An isoleucine on a β-strand, flanked by further nonpolar side chains and a glycine-containing loop, marks this site on the target, an HNH endonuclease signature motif containing protein from Pseudomonas. The binder is a 64-residue minibinder. All structures and binding outcomes here are computed predictions, not measurements.

Target sequence: MEQNITAELLRGLLFYCPENGSFTWLQRPARLFSSETHWKRWNTCYAGKRAGSVCTTPEGYKRRIIGIFGKIYLEHRLAWLYMTGEWPEEQIDHINQISTDNRWSNIRPATHTENARNAPKRKDNSSGITGVGLHKASGRWRARVNLSGSSIFLGYFKEKRDAELAVTNFRIKHGYTSLHGAERN

Starting binder: MKVRLELEKFTDDEVRVLFMAASRFLKRNRDSKYRPYARQMKDQLTFYMIDNDIHGPPDYPDLE

Co-folded model of the target and the binder:
Amino acid sequence: MEQNITAELLRGLLFYCPENGSFTWLQRPARLFSSETHWKRWNTCYAGKRAGSVCTTPEGYKRRIIGIFGKIYLEHRLAWLYMTGEWPEEQIDHINQISTDNRWSNIRPATHTENARNAPKRKDNSSGITGVGLHKASGRWRARVNLSGSSIFLGYFKEKRDAELAVTNFRIKHGYTSLHGAERN
Amino acid sequence: MKVRLELEKFTDDEVRVLFMAASRFLKRNRDSKYRPYARQMKDQLTFYMIDNDIHGPPDYPDLE
């Protein structure tokens, strides 16, 4: 499974208010912490407070983001997961074009027939070939995969196809190995 | 003004260290005249990490 959280986990960690677009940290159970002191400190610092922060993309747009267990998520995609139970298959647009306004009434799937077709300029690729992205500065395609919560770098490739092949072959090998491992482990 | 980091030249662990350093600078230096540079670095590192699926340590504090 990709390292993305599930709707069930998300709803256990955060409350999303569809009317104002905010996420708020819920209290966390002690079992998520190595000590009672860390548990109490976390809840004192964060529970009941608005989650996330605003970042500016390289293109100059503002986005709200939330860090959850070491991974950084885009809030508008989390809002979609929270409300629908599934990660969006497409980009999520803001109807009023204010990219920090994540009210449920203000977000929708980008239903374009024209996608950025693995174009060197776009990187929100949770769509088809997870783990392949264009590195704009070099013009090369980076390939990486997540395995058991760890990110494994497969290399940079001049051609997109070669990066895709590396990811695909890695997943086949580890999917095949996982099936055999499950039988024997 | 934009901070110019050639992040493709760093390993994932180097990116994590840079991200943690910029984050810590912002937490500890609330009145520094250098905060806008640190903010720009952190923003650039953040989106690079998203684009390249680079995760922080599991016990990394949630982003501000």

That isoleucine, target I72, initially meets binder F19 from helix 1 and T46, M49 and I50 from helix 2. The binder's C-terminal loop runs past target G70 and K71 toward W25 and R28. Each variant is compared with the baseline, the best design so far.

## Variant 1: F47T+P61E

As a result of F47T+P61E, predicted affinity is neither gained nor lost, and the baseline stands. In helix 2, the smaller threonine keeps phenylalanine's contacts with target T57 and P58 but gives up C55, T56 and R63. In the loop, P61 only grazes target Y46, whereas E61 forms a salt bridge with target R28. Loss and gain may cancel.

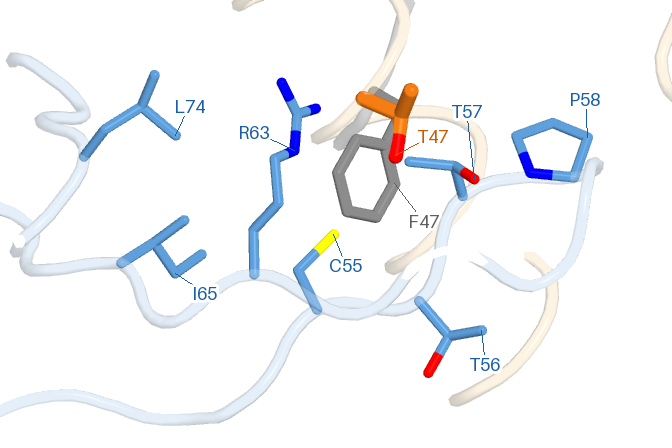
F47T, with the old side chain gray, the new one orange, and target residues including C55, T57, P58 and R63 blue. Here and below, any dashes link polar atoms that lie close in one sampled model; the description keeps to bonds found in a majority of the models.

## Variant 2: D62L+L63M

The D62L+L63M change is neutral for predicted binding and is not kept. Loop residue 62 trades its contact with target W25 and salt bridge to R28 for contact with G70. M63 settles against target I65, G67 and I72, where leucine makes little contact. Added nonpolar packing may offset the lost charge pairing.

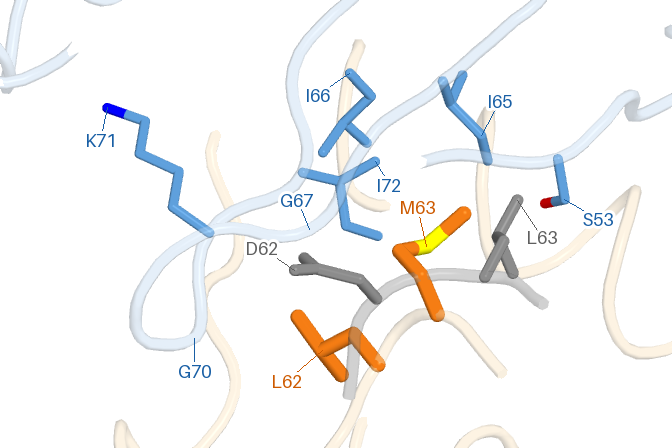
D62L+L63M beside target I65, G67, G70 and I72.

## Variant 3: P61E+E64T

P61E+E64T in the binder's loop has a neutral influence on modelled binding, so the baseline is unchanged. E61 again pairs with target R28, and also touches I68 and F69 and hydrogen-bonds to the F69 backbone. T64 loses glutamate's faint contact with target G52 and S53. The contacts do not explain the lack of benefit.

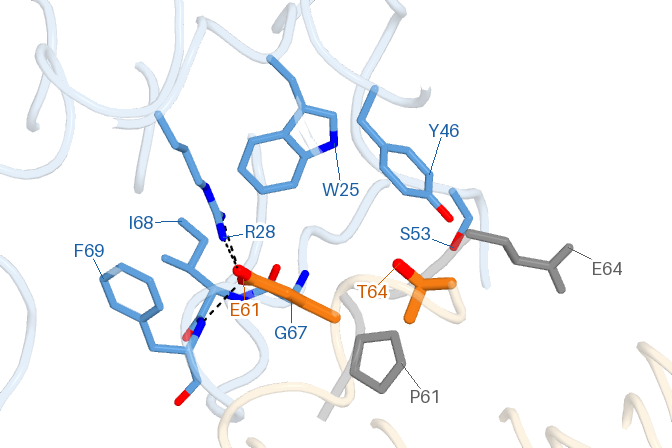
P61E+E64T near target R28, S53, I68 and F69.

## Variant 4: G56L

As a result of G56L, predicted affinity is gained, and this variant becomes the baseline. The loop residue retains its backbone hydrogen bond with target G70 and now lays a side chain against it. The pose shifts, bringing binder I50 to target L74 and binder L63 to target Y46, while binder D12 and N52 release target R142. The added packing plausibly helps, as may the lower flexibility of leucine relative to glycine.

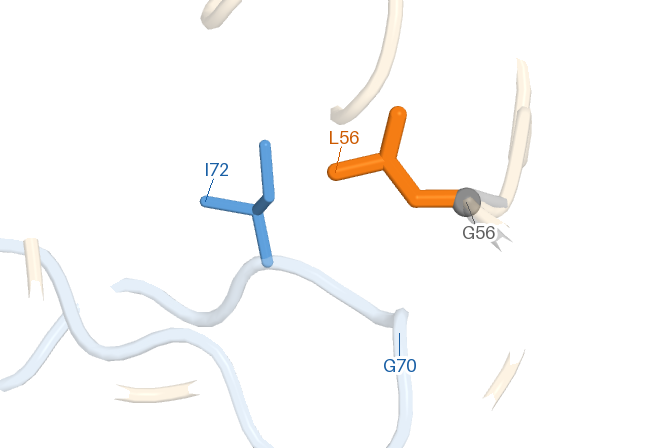
G56L beside target G70 and I72.

## Variant 5: I50L

The I50L change is neutral for computed binding and is set aside. Either isomer at this helix 2 position rests on target I72 and L74, suggesting some tolerance of side-chain shape. Elsewhere, binder E64 reaches target Y46, while binder F19 leaves target I72 and binder D62 leaves target W25 and R28.

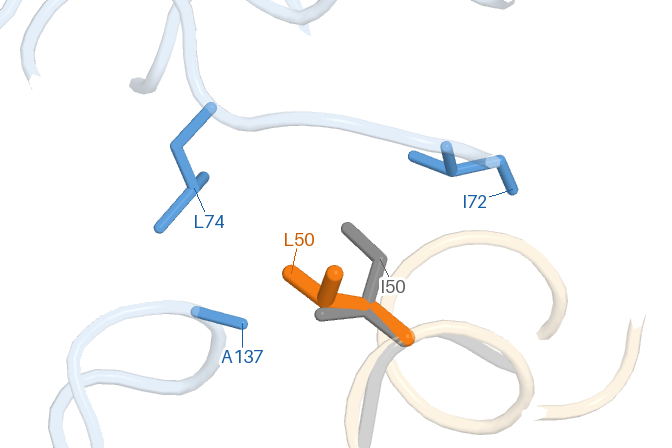
I50L near target I72 and L74, with the old binder laid onto the new pose.

## Variant 6: P61M+E64Q

P61M+E64Q in the loop favors predicted binding, and both mutations are carried forward. Previously, P61 has no stable partner and E64 only skims the target. Now both M61 and Q64 lie against target W42 and Y46. The Q64 side chain hydrogen-bonds to target R28 and W42, while the backbones of M61 and Q64 bond to target Y46 and W25, respectively. Covering this aromatic patch appears to outweigh losing the salt bridge from binder D62 to target R28, although neither mutation can be credited alone.

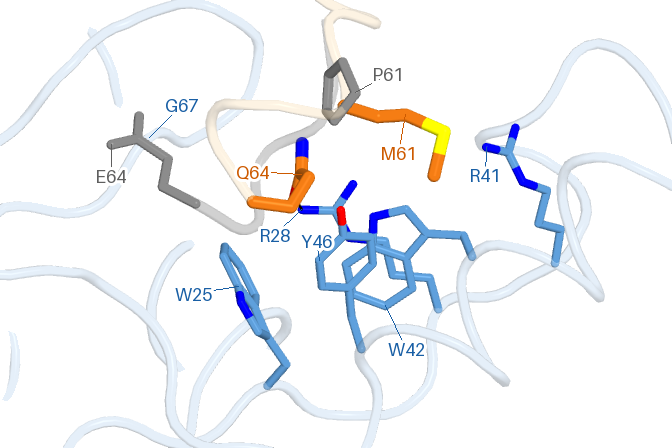
P61M+E64Q among target W25, R28, W42 and Y46, with the old binder laid onto the new pose.

## Variant 7: M49H+N52D

As a result of M49H+N52D, much predicted affinity is lost, and the pair is discarded. In the baseline's helix 2, M49 contacts target I72 and N52 has no lasting partner. The variant cannot be placed reliably on the target. A polar histidine may suit the isoleucine poorly, but the new charge at position 52 could also be responsible.

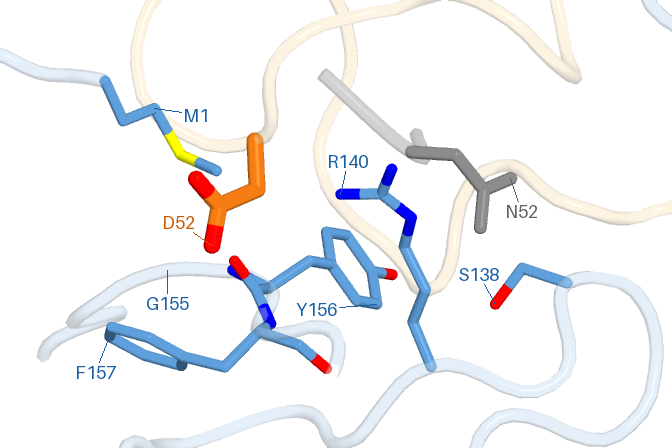
N52D laid onto the earlier design's pose, near target S138, R140 and Y156.

## Variant 8: L56F+P57I

The L56F+P57I change hurts modelled binding and is not retained. F56 preserves leucine's interactions with target G70, but I57 loses proline's light touch there. As the pose moves, binder M49 leaves target I72, and binder M61 loses its packing with target W42 and hydrogen bond to Y46. Extra bulk or the loss of proline's rigidity may displace the loop.

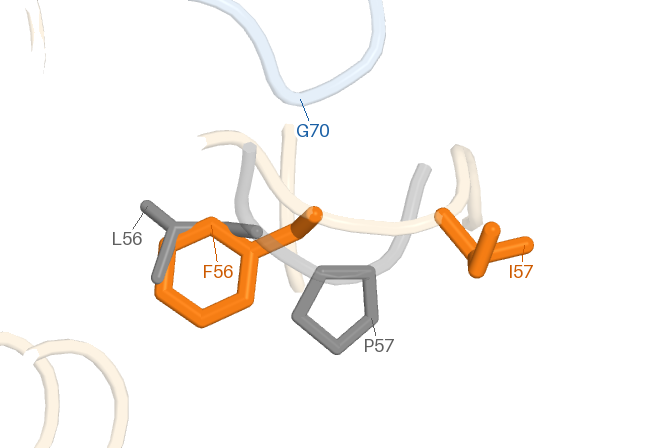
L56F+P57I beside target G70, with the old binder laid onto the new pose.

## Variant 9: N52Q+I54E

N52Q+I54E, where helix 2 meets the loop, strongly disfavors predicted binding, and the baseline stands. Neither original residue contacts the target steadily, and the variant yields no trustworthy complex, so contacts cannot explain the drop.

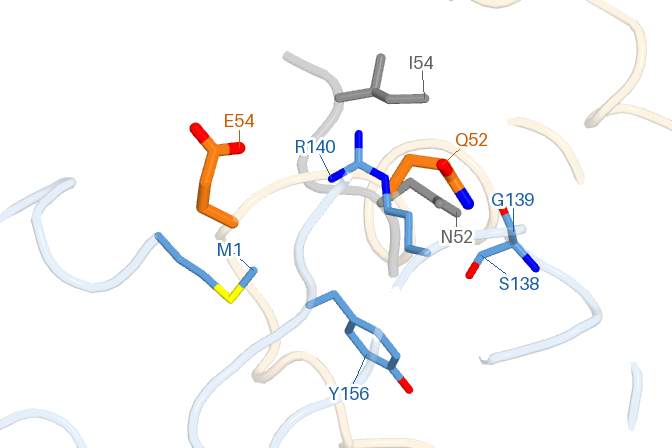
N52Q+I54E laid onto the earlier design's pose, near target S138, R140 and Y156.

## Variant 10: D12E+F47Y

With D12E+F47Y, computed affinity is neither gained nor lost, and neither mutation is kept. Position 12 in helix 1 lacks a steady partner with either acid. Y47 touches target T57 and P58, whereas F47 spans target C55, T56, T57 and R63. As with threonine earlier, a smaller footprint seems tolerable here.

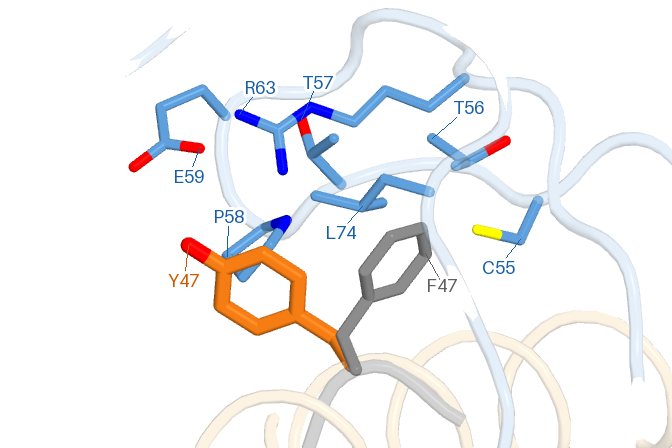
F47Y beside target C55, T57, P58 and R63.

## Variant 11: S23V

The S23V change is neutral for predicted binding, leaving the baseline as it is. The pose shifts, but neither serine nor valine at this helix 1 position makes persistent contact with the target.

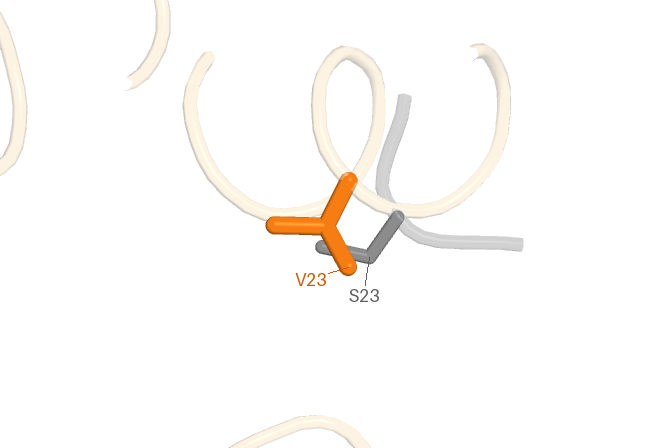
S23V, with no target residue close enough to be drawn.

## Variant 12: Q64R

Q64R at the binder's C-terminus has a neutral influence on expected binding and is not adopted. Arginine stays against target Y46 but gives up glutamine's hydrogen bonds to target W25, R28 and W42. Those bonds may therefore contribute less than their appearance suggests.

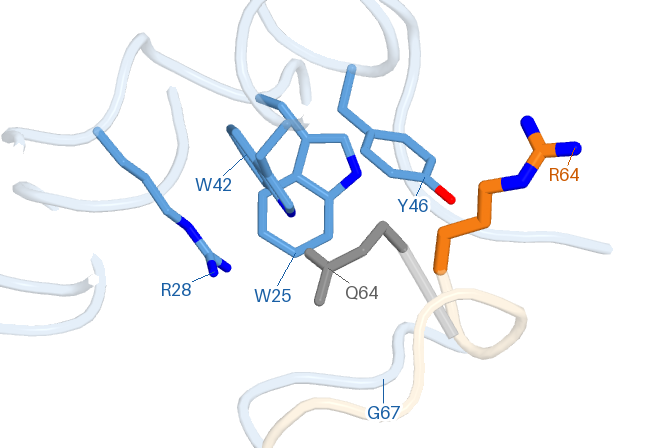
Q64R among target W25, R28, W42 and Y46.

## Variant 13: D43K+Q64A

As a result of D43K+Q64A, predicted affinity falls sharply, and the pair is rejected. No dependable pose emerges. In the baseline, D43 in helix 2 touches target C55 and T56 and hydrogen-bonds to the T56 backbone, while Q64 lies on the aromatic patch. Lysine cannot replace aspartate as a hydrogen-bond acceptor, and alanine offers little surface, so either mutation or both could be the cause.

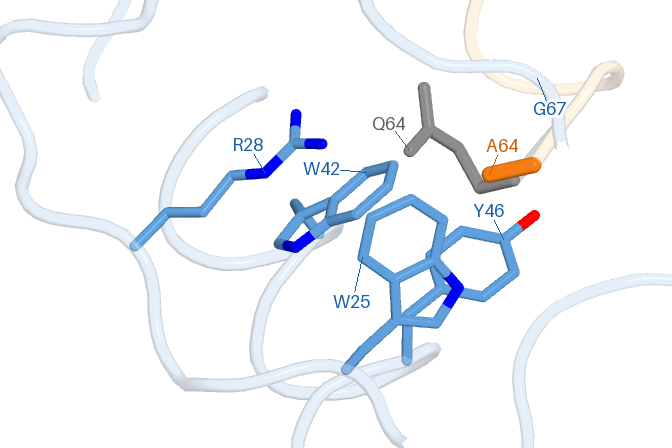
Q64A near target W25, R28, W42 and Y46.

## Variant 14: I50K+P58D

The I50K+P58D change hurts computed binding and is dropped. K50 still reaches target I72 and L74, and D58 in the loop still meets target F69, but binder F19 loses target I72. Placing charges against these nonpolar residues is a likely cost, apparently not repaid by a restored salt bridge between binder D12 and target R142.

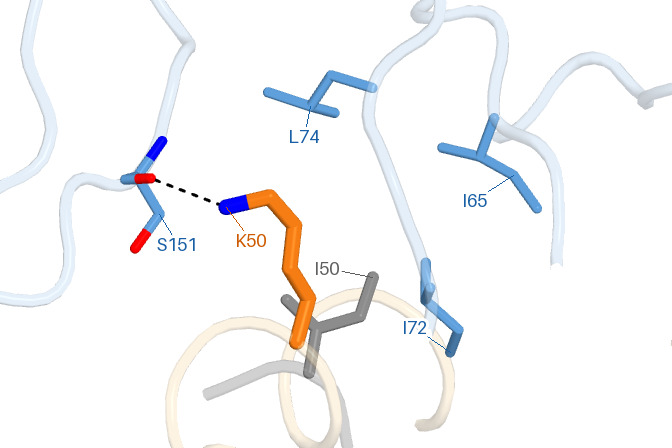
I50K beside target I65, I72 and L74.

## Variant 15: P58R

P58R in the binder's loop has a neutral influence on predicted binding and is not kept. Arginine contacts target F69 as proline does. Charge as such is thus tolerated here, which points toward I50K in the preceding loss, although aspartate may behave differently from arginine.

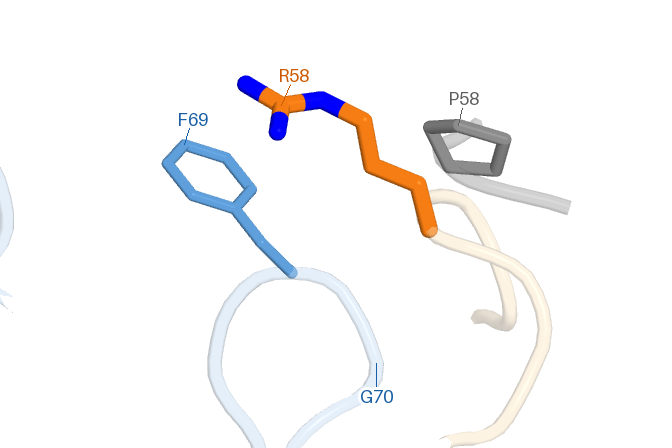
P58R beside target F69 and G70.

## Variant 16: T46A+L63F

As a result of T46A+L63F, modelled affinity is gained, and the pair enters the baseline. T46 in helix 2 contacts target C55, I65 and I72, whereas alanine only brushes the isoleucines. F63 keeps leucine's contact with target I72 and adds I65, losing G70 and the backbone hydrogen bond to G67. Binder Q64 gains a backbone hydrogen bond with target G52, and binder D12 pairs with target R142. The smaller residue may make room for the aromatic ring, but the mutations are not tested separately.

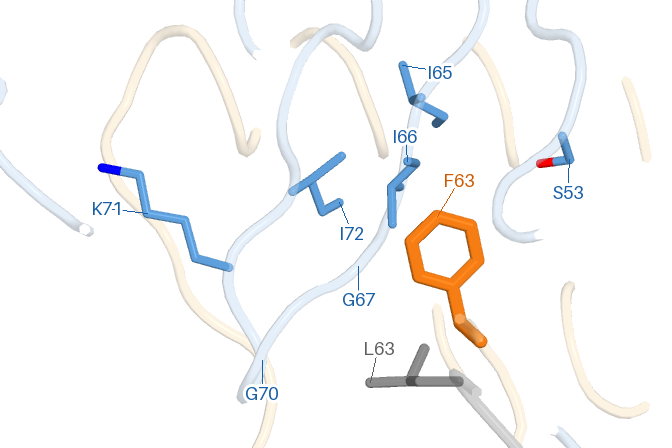
L63F beside target I65, G67 and I72.

## Variant 17: S23V

On this baseline, the S23V change helps predicted binding and is carried forward. Position 23 still has no stable target partner, and binder F63 loses contact with target G67, so the contacts do not explain the gain. Since the same mutation is neutral in variant 11, its effect appears to depend on T46A+L63F, perhaps through packing within the binder.

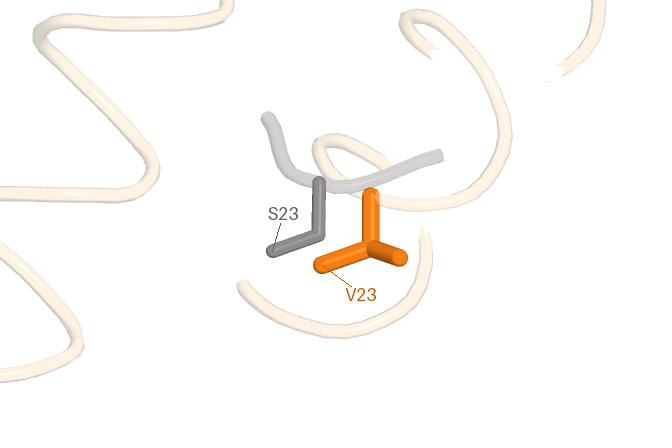
S23V, with no target residue near enough to show.

## What the target wants

The best design carries S23V+T46A+G56L+P61M+L63F+E64Q. It has a confidently modelled interface and is predicted to bind far better than the start.

Final binder: MKVRLELEKFTDDEVRVLFMAAVRFLKRNRDSKYRPYARQMKDQLAFYMIDNDIHLPPDYMDFQ

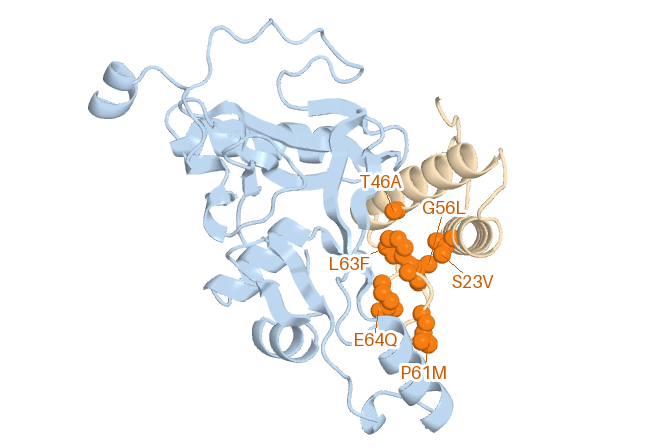
The final complex, with the target pale blue, the binder pale orange and side chains that differ from the start as orange spheres.

The predictions favor nonpolar coverage of target I72, supplied by binder F19, M49, I50, L56 and F63. Position 50 accepts isoleucine or leucine, and aromatic F63 is favored together with a small A46, with V23 helping in that setting. On one side, binder D43 hydrogen-bonds to the target T56 backbone and the more tolerant position 47 covers the adjoining loop. On the other, binder D53 and H55 engage target K71, and binder L56 combines packing with a backbone bond to target G70. Binder M61 and Q64 extend the interface to the target's aromatic W25, W42 and Y46, with arginine also acceptable at position 64.

The predictions disfavor variants that put polar or charged residues at binder positions 49 and 50, reverse the charge at 43 while shortening 64, or combine a bulkier 56 with loss of P57. Both variants altering N52 also fare very poorly, although it has no steady target contact in their baseline. All these cautions come from paired mutations, so they apply most securely to the combinations tested.